Interviewer: A tryptophan sits on one of the helices at this site. What protein does it belong to, and what is the starting binder?

Designer: The target is MlaB, the anti-anti-sigma factor of an ABC phospholipid uptake system from Shewanellaceae, and the binder is an antibody Fv. Every structure and outcome here is a computational estimate, and none has been measured.

Interviewer: The target sequence is: MASFNEHANQCNLSGRLSATEVKSLWSQRTQILSSDIQQLNLSRLEFADSAGVAFLLELLAIQRTLNPNFKLVAPAAQLEKLIALYDLEKFFESKGDA

The starting design is: VH: QVQLQESGPGLVKPSETLSLTCTVSGGSMNDILEAWGWIRQPPGKGLEWIGSISYRGSTSYNPSLKSRVTISVDTSKNQFSLKMNSMTAADTAVYYCARVDLRVKDYSLVLVPHNIAYWGQGTLVTVSS VL: QSALTQPPSVSGAPGQRVAISCTGSSANIDPDNDVHWYQQLPRTAPKLLIYGNSRRLSGVPDRFSGSQSGTSASLVITGLQPEDEADYFCQSTDDNTDAVVFGTGTKVTVL

Predicted complex (target, then binder):
């Protein structure tokens, strides 16, 4: 189960983002993030598969059209392995970049 | 901010080939979520998609124009181009270049066109003897 | 050639509400296939107003709103202003060809 918690201009994503969760969320993808959200924090996302990564890229594409400074930040270790596997590091900021 | 500028001849003779170039400034061609596209609009008429190209050279074309259209990209010059063969009077139009935002298709890493937020100013191409 | 269907024109007095429909096949518009809207003033390039069915770009007044249901989408302008007189186009992507598909266009006239 995936959970999105917004606070100010930041959203925290927690739980799991697998094909199961993505299928249930896909039709609402343009409405998941409020238009003023500048960061999606991934530090509490425990698991993602290839569908989960695709969904994160879709959220990035949707949000950055309005907010060019929108960031996907702080991927946990499991997700970092997939990011490296797909050569997607450019789209994510690690926690230590600050 | 990304800016796009069309360049090329404004007049083409029937049966000849149109060649247009779009120069991109204020950004780079290095993003898998972006494609570089061409759209046209005959005077007083609607918009017609021609096609697009990714920075890695993957193309997508309007099926009705595909047989006579070639789009290419030169990332080292921040340019992409349109060639359209066998021009006729029906091809008289304003030609726009654009940056096309891509989306994910069907829970996969397949990318397809989405919305078009950045347009060039357009260049009128007239096909006349 | 495939196109999304729009009414050729709609009109309203200043302050009124107008709506522009956009319809297509299920390959062009469905809950997973978003619709975008463009405004085109005379002799200018189209300007993206709304993307992803309902998301307004910066600087677009909140009197513009978009929605999608089934194989149709709608752009609504409330509180119509003289500067809203323009051509409006919807756009989606065909699921079979992955080609961009534009609507036929609607001229909005402010009376």

How do they meet?

Designer: Numbering runs sequentially along each chain, with H: for heavy, L: for light and no prefix for the target. The tryptophan, W26, touches CDR-H3 and CDR-L1. CDR-H1 lies against R64 and F91, while the light chain also reaches R29 and the helix around I62.

Interviewer: What does the trial of H:I32L in CDR-H1 show?

Designer: It is predicted to be harmless, with no gain either. Leucine rests against F91 as isoleucine does, so this aromatic ring seems to accept either shape. The starting design remains the current lead.

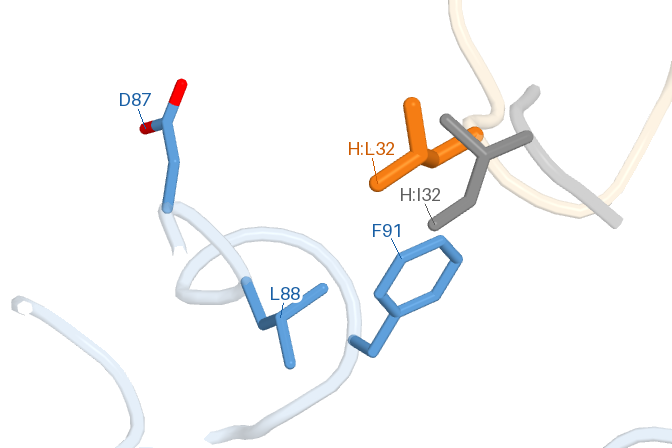
H:I32L near D87, L88 and F91, with the old side chain gray, the new one orange and target residues blue. Here and below, any dashes link polar atoms that lie close in one sampled model; a bond that most other predictions lack is treated as absent in the text.

Interviewer: And H:D106P + L:Y51K?

Designer: That pair underperforms badly in silico, leaving no reliable binding mode. H:D106 only grazes W26, but the framework residue L:Y51 covers I62, T65 and L66 and hydrogen-bonds to the I62 backbone. Lysine may replace that ring poorly, or proline may distort CDR-H3.

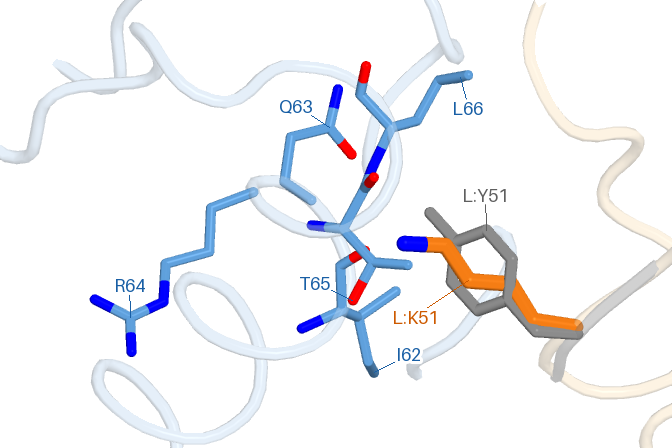
L:Y51K, overlaid on the earlier pose, beside I62, Q63, R64, T65 and L66.

Interviewer: What about H:I32F + H:L33M?

Designer: It is far inferior by the score, and the antibody's placement becomes uncertain. Both original residues touch F91, and H:L33 also meets L60 and R64. The replacements are still hydrophobic, so I suspect a problem of shape, though I cannot say at which position.

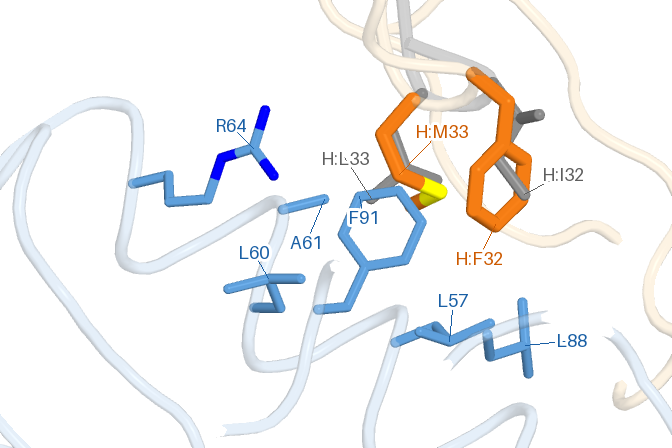
H:I32F + H:L33M among L57, L60, A61, R64, L88 and F91.

Interviewer: How does L:G52H fare in CDR-L2?

Designer: It comes out level by the score. Glycine scarcely reaches T30, whereas histidine lies against T30 and I62. There appears to be room for a ring, but filling it earns nothing, and glycine stays.

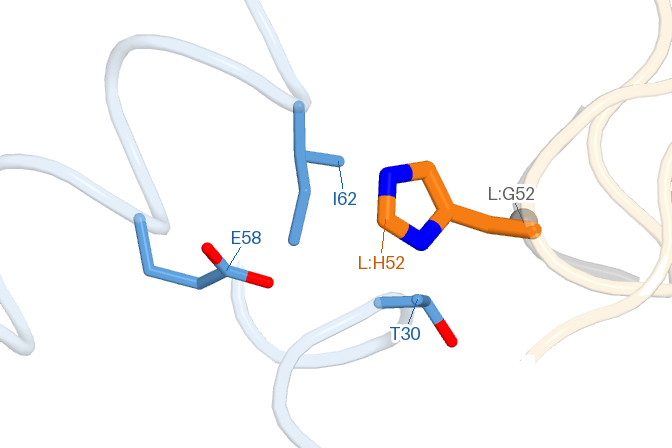
L:G52H beside T30, E58 and I62.

Interviewer: What happens with H:Y107H in CDR-H3?

Designer: The change is predicted to be harmless and no more. Histidine keeps tyrosine's contacts with V22, K23 and W26, suggesting that a smaller flat ring can cover this patch without the tyrosine hydroxyl.

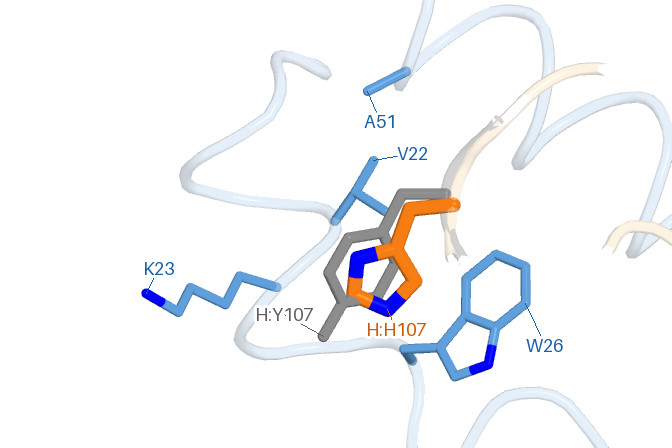
H:Y107H with V22, K23, W26 and A51.

Interviewer: And a larger ring, H:Y107W?

Designer: The score is again about the same. Tryptophan holds those contacts and extends to A51, so the patch seems tolerant of ring size without rewarding extra area. Tyrosine stays.

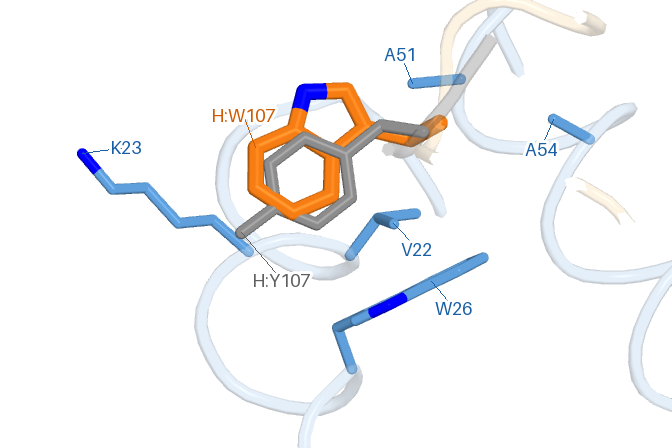
H:Y107W with V22, K23, W26, A51 and A54.

Interviewer: What comes of H:Y107D + L:D34F?

Designer: Together they are predicted to be very harmful, and no dependable complex emerges. One removes the ring beside V22 and W26, and the other removes a salt bridge to R29. A carboxylate probably suits that largely nonpolar patch poorly, but either change could be responsible.

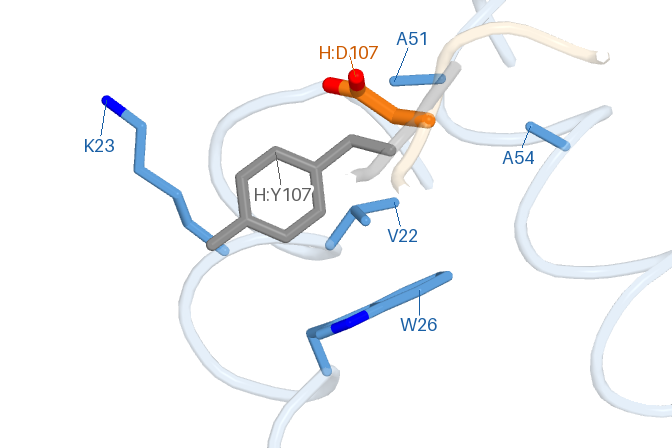
H:Y107D facing V22, K23, W26, A51 and A54.

Interviewer: How about H:L109D by itself?

Designer: It underperforms severely in silico. This CDR-H3 leucine sits against A54 and Y86, and with aspartate the model cannot settle on a pose. Pressing a charge against a methyl group and an aromatic ring likely costs hydration with little in return.

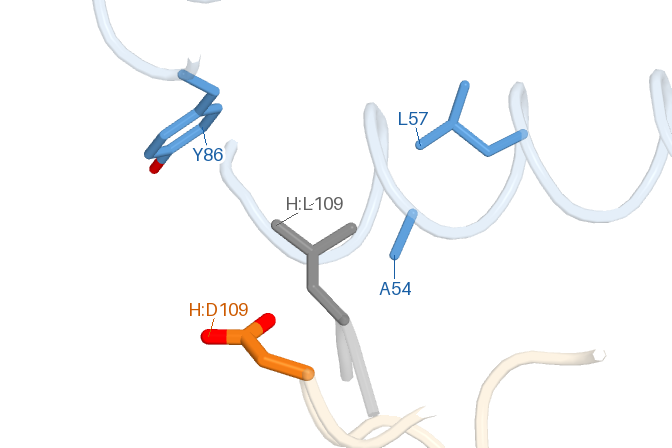
H:L109D near A54, L57 and Y86.

Interviewer: Where does H:L33R + H:L102I land?

Designer: Far below the current lead by the score, with no trustworthy placement. H:L102 only brushes A61, while H:L33 nestles among L60, R64 and F91. Arginine there would bring positive charge close to R64, a plausible cause that this pair cannot isolate.

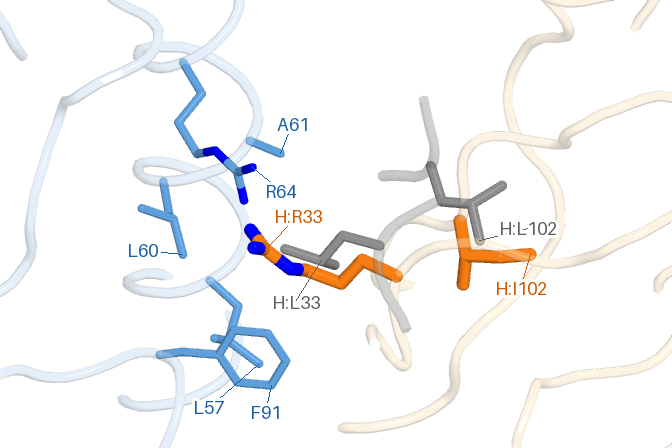
H:L33R + H:L102I around L57, L60, A61, R64 and F91.

Interviewer: What does L:D34P do in CDR-L1?

Designer: It is predicted to be harmless, though it is not adopted. The salt bridge to R29 disappears, and proline makes only glancing contact. That ion pair looks dispensable, perhaps because water competes for both charges.

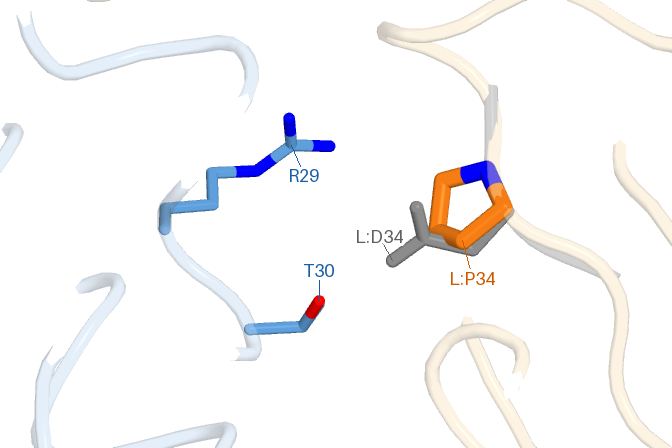
L:D34P beside R29 and T30.

Interviewer: And H:V104N in CDR-H3?

Designer: It is inferior by the score. Valine fits against W26, A54 and E58. Asparagine retains the backbone hydrogen bond to E58 and still touches W26 and A54, but loses the close fit with E58. I infer that a polar amide suits this space less well than valine's methyl groups.

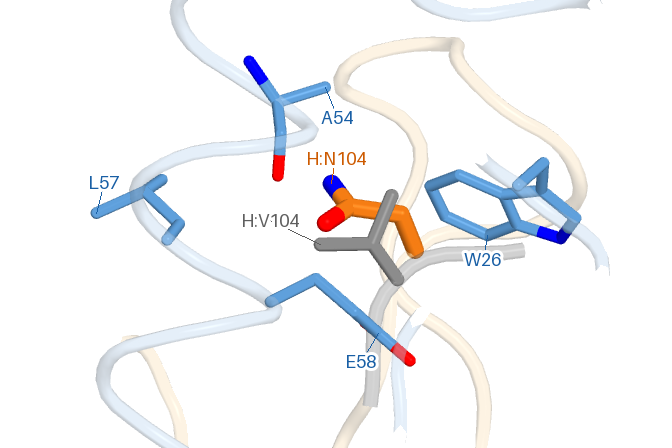
H:V104N among W26, A54, L57 and E58.

Interviewer: What is the result for H:Y107V + H:S108T?

Designer: The pair underperforms in silico, and its pose is uncertain. Serine has only marginal contact with A54, while tyrosine spans V22, K23 and W26. Valine may be too short to replace a ring, or adjacent beta-branched residues may strain the loop.

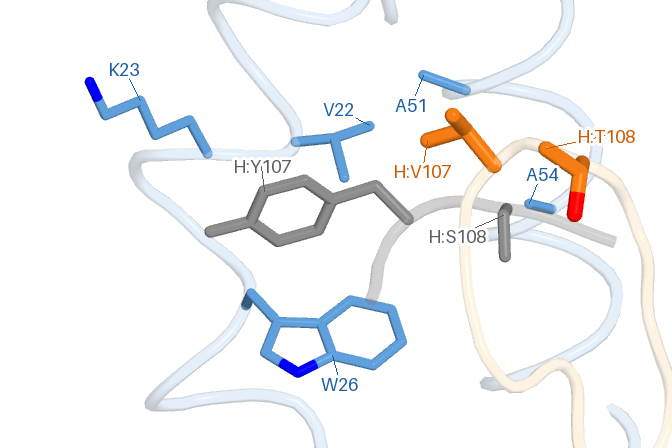
H:Y107V + H:S108T near V22, K23, W26, A51 and A54.

Interviewer: How does H:V104H + L:L57W compare?

Designer: It is predicted to be strongly harmful, with no credible docking. Histidine may crowd valine's space between W26, A54 and E58. Tryptophan also adds bulk where L:L57 in CDR-L2 just skims L66, so the cause stays ambiguous.

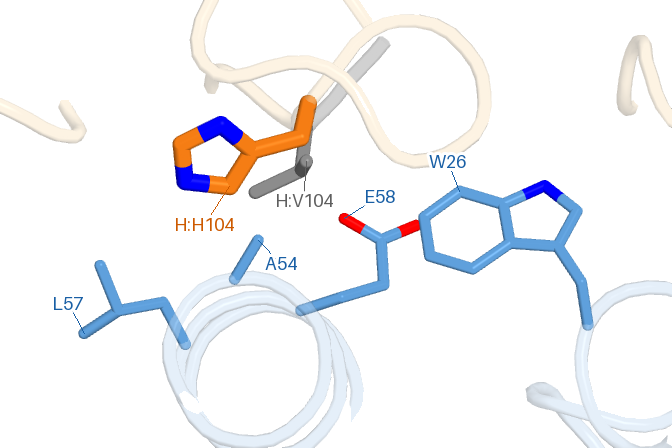
H:V104H, overlaid on the earlier pose, with W26, A54, L57 and E58.

Interviewer: What about H:D106N?

Designer: It outperforms the starting design in silico and becomes the current lead. Aspartate and asparagine both only graze W26, so the contacts do not explain the gain. Removing a negative charge while keeping nearly the same shape might help the loop.

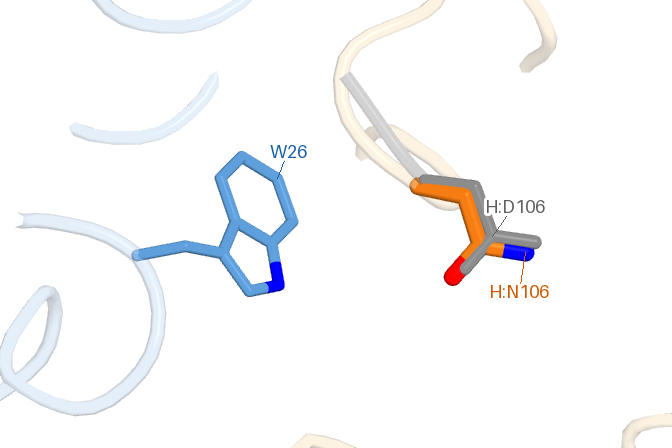
H:D106N beside W26.

Interviewer: On that background, what does H:L109I do?

Designer: It is markedly inferior by the score. Isoleucine keeps A54 and Y86 and adds V53. Elsewhere, H:I32 gains L88 and L:D32 forms a salt bridge with R29, but H:L33 loses F91. Branching nearer the backbone may shift the whole fit. Given the aspartate result too, this position seems to need leucine's shape as well as its hydrophobicity.

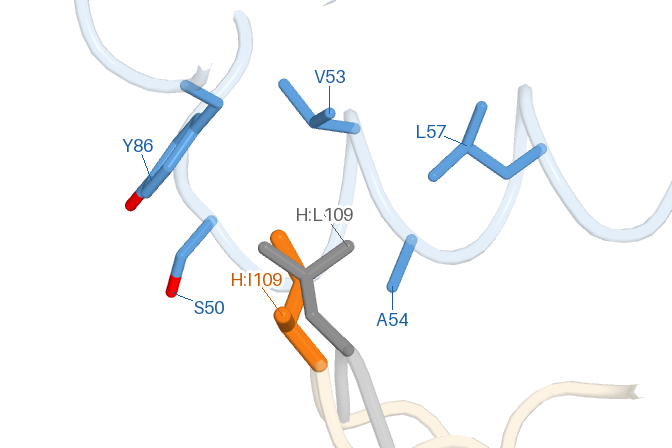
H:L109I among S50, V53, A54, L57 and Y86.

Interviewer: And H:I32L + H:L111F?

Designer: This pair is predicted to be helpful, and both changes enter the current lead. Position H:32 still touches F91. In CDR-H3, H:L111 has no consistent target contact, whereas phenylalanine reaches the target's L57. Since H:I32L alone is neutral in the starting design, the new hydrophobic contact is the likelier source of the gain.

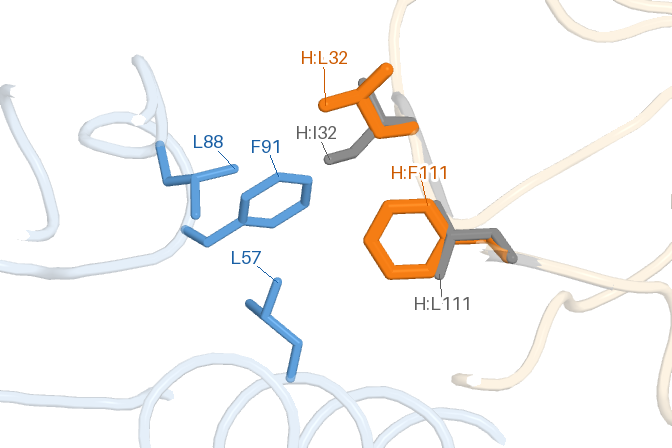
H:I32L + H:L111F with L57, L88 and F91.

Interviewer: What follows from H:L33G + H:Y107L?

Designer: It underperforms heavily in silico, and the binding mode is unresolved. Glycine removes the side chain next to R64 and may loosen CDR-H1, while leucine replaces the flat ring against V22, K23 and W26. Either loss could matter.

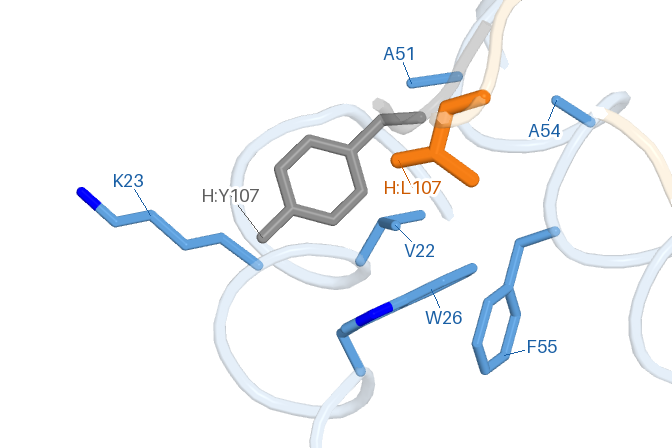
H:Y107L near V22, K23, W26, A51, A54 and F55.

Interviewer: How does H:L32I + L:N28K turn out?

Designer: It is far superior by the score, and both changes are kept. Restored isoleucine touches F91 just as leucine does, and neither asparagine nor lysine at L:28 in CDR-L1 holds a steady target contact. Elsewhere, the L:G52 backbone gains a hydrogen bond to T30. The earlier tie at H:32 hints at an indirect effect of lysine, but it is never tested alone, and the contacts hardly explain so large a gain.

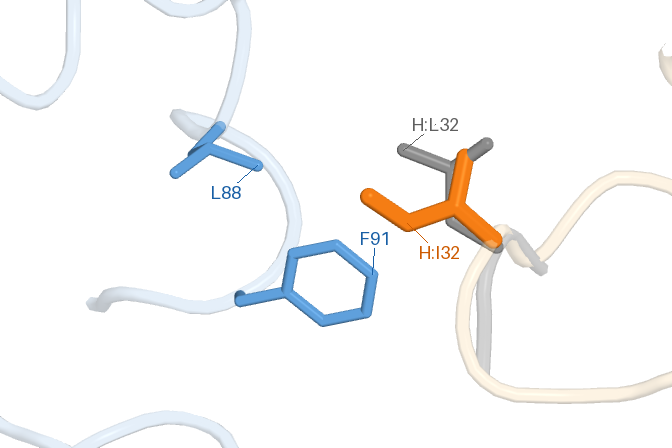
H:L32I beside L88 and F91.

Interviewer: Which design is best overall?

Designer: That last one, which carries H:D106N + H:L111F + L:N28K relative to the start. It far outperforms the starting design in silico, and its interface is predicted with confidence.

Its sequence is: VH: QVQLQESGPGLVKPSETLSLTCTVSGGSMNDILEAWGWIRQPPGKGLEWIGSISYRGSTSYNPSLKSRVTISVDTSKNQFSLKMNSMTAADTAVYYCARVDLRVKNYSLVFVPHNIAYWGQGTLVTVSS VL: QSALTQPPSVSGAPGQRVAISCTGSSAKIDPDNDVHWYQQLPRTAPKLLIYGNSRRLSGVPDRFSGSQSGTSASLVITGLQPEDEADYFCQSTDDNTDAVVFGTGTKVTVL

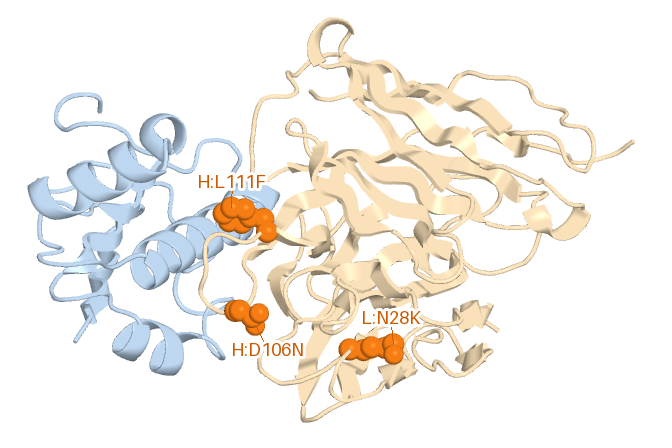
The final complex, with the target pale blue, the binder pale orange and side chains that differ from the start as orange spheres.

Interviewer: So what does this target want from a binder?

Designer: The predictions favor well-fitted nonpolar side chains along its helices: valine at H:104 between W26, A54 and E58, leucine at H:109 against A54 and Y86, and probably phenylalanine at H:111 on L57. H:107 accepts tyrosine, histidine or tryptophan beside W26. Near F91, they favor isoleucine or leucine at H:32 and leucine at H:33, although H:33 is only ever changed in pairs.

Polar contacts surround this core in the final model, mostly untested individually. H:D31 and H:E34 pair with R64, H:N30 bonds to K90 and H:D101 to T65. H:R103 pairs with E58 despite lying near the like-charged R29, and L:Y51 and L:R55 hydrogen-bond to the target backbone. Away from the main contacts, the predictions prefer asparagine at H:106 and possibly lysine at L:28.

They argue against aspartate or isoleucine at H:109, asparagine at H:104 and, less certainly, losing the rings at H:107 and L:51. Extra contact alone is no guarantee of a predicted gain, so the fit of each side chain deserves more attention than its reach.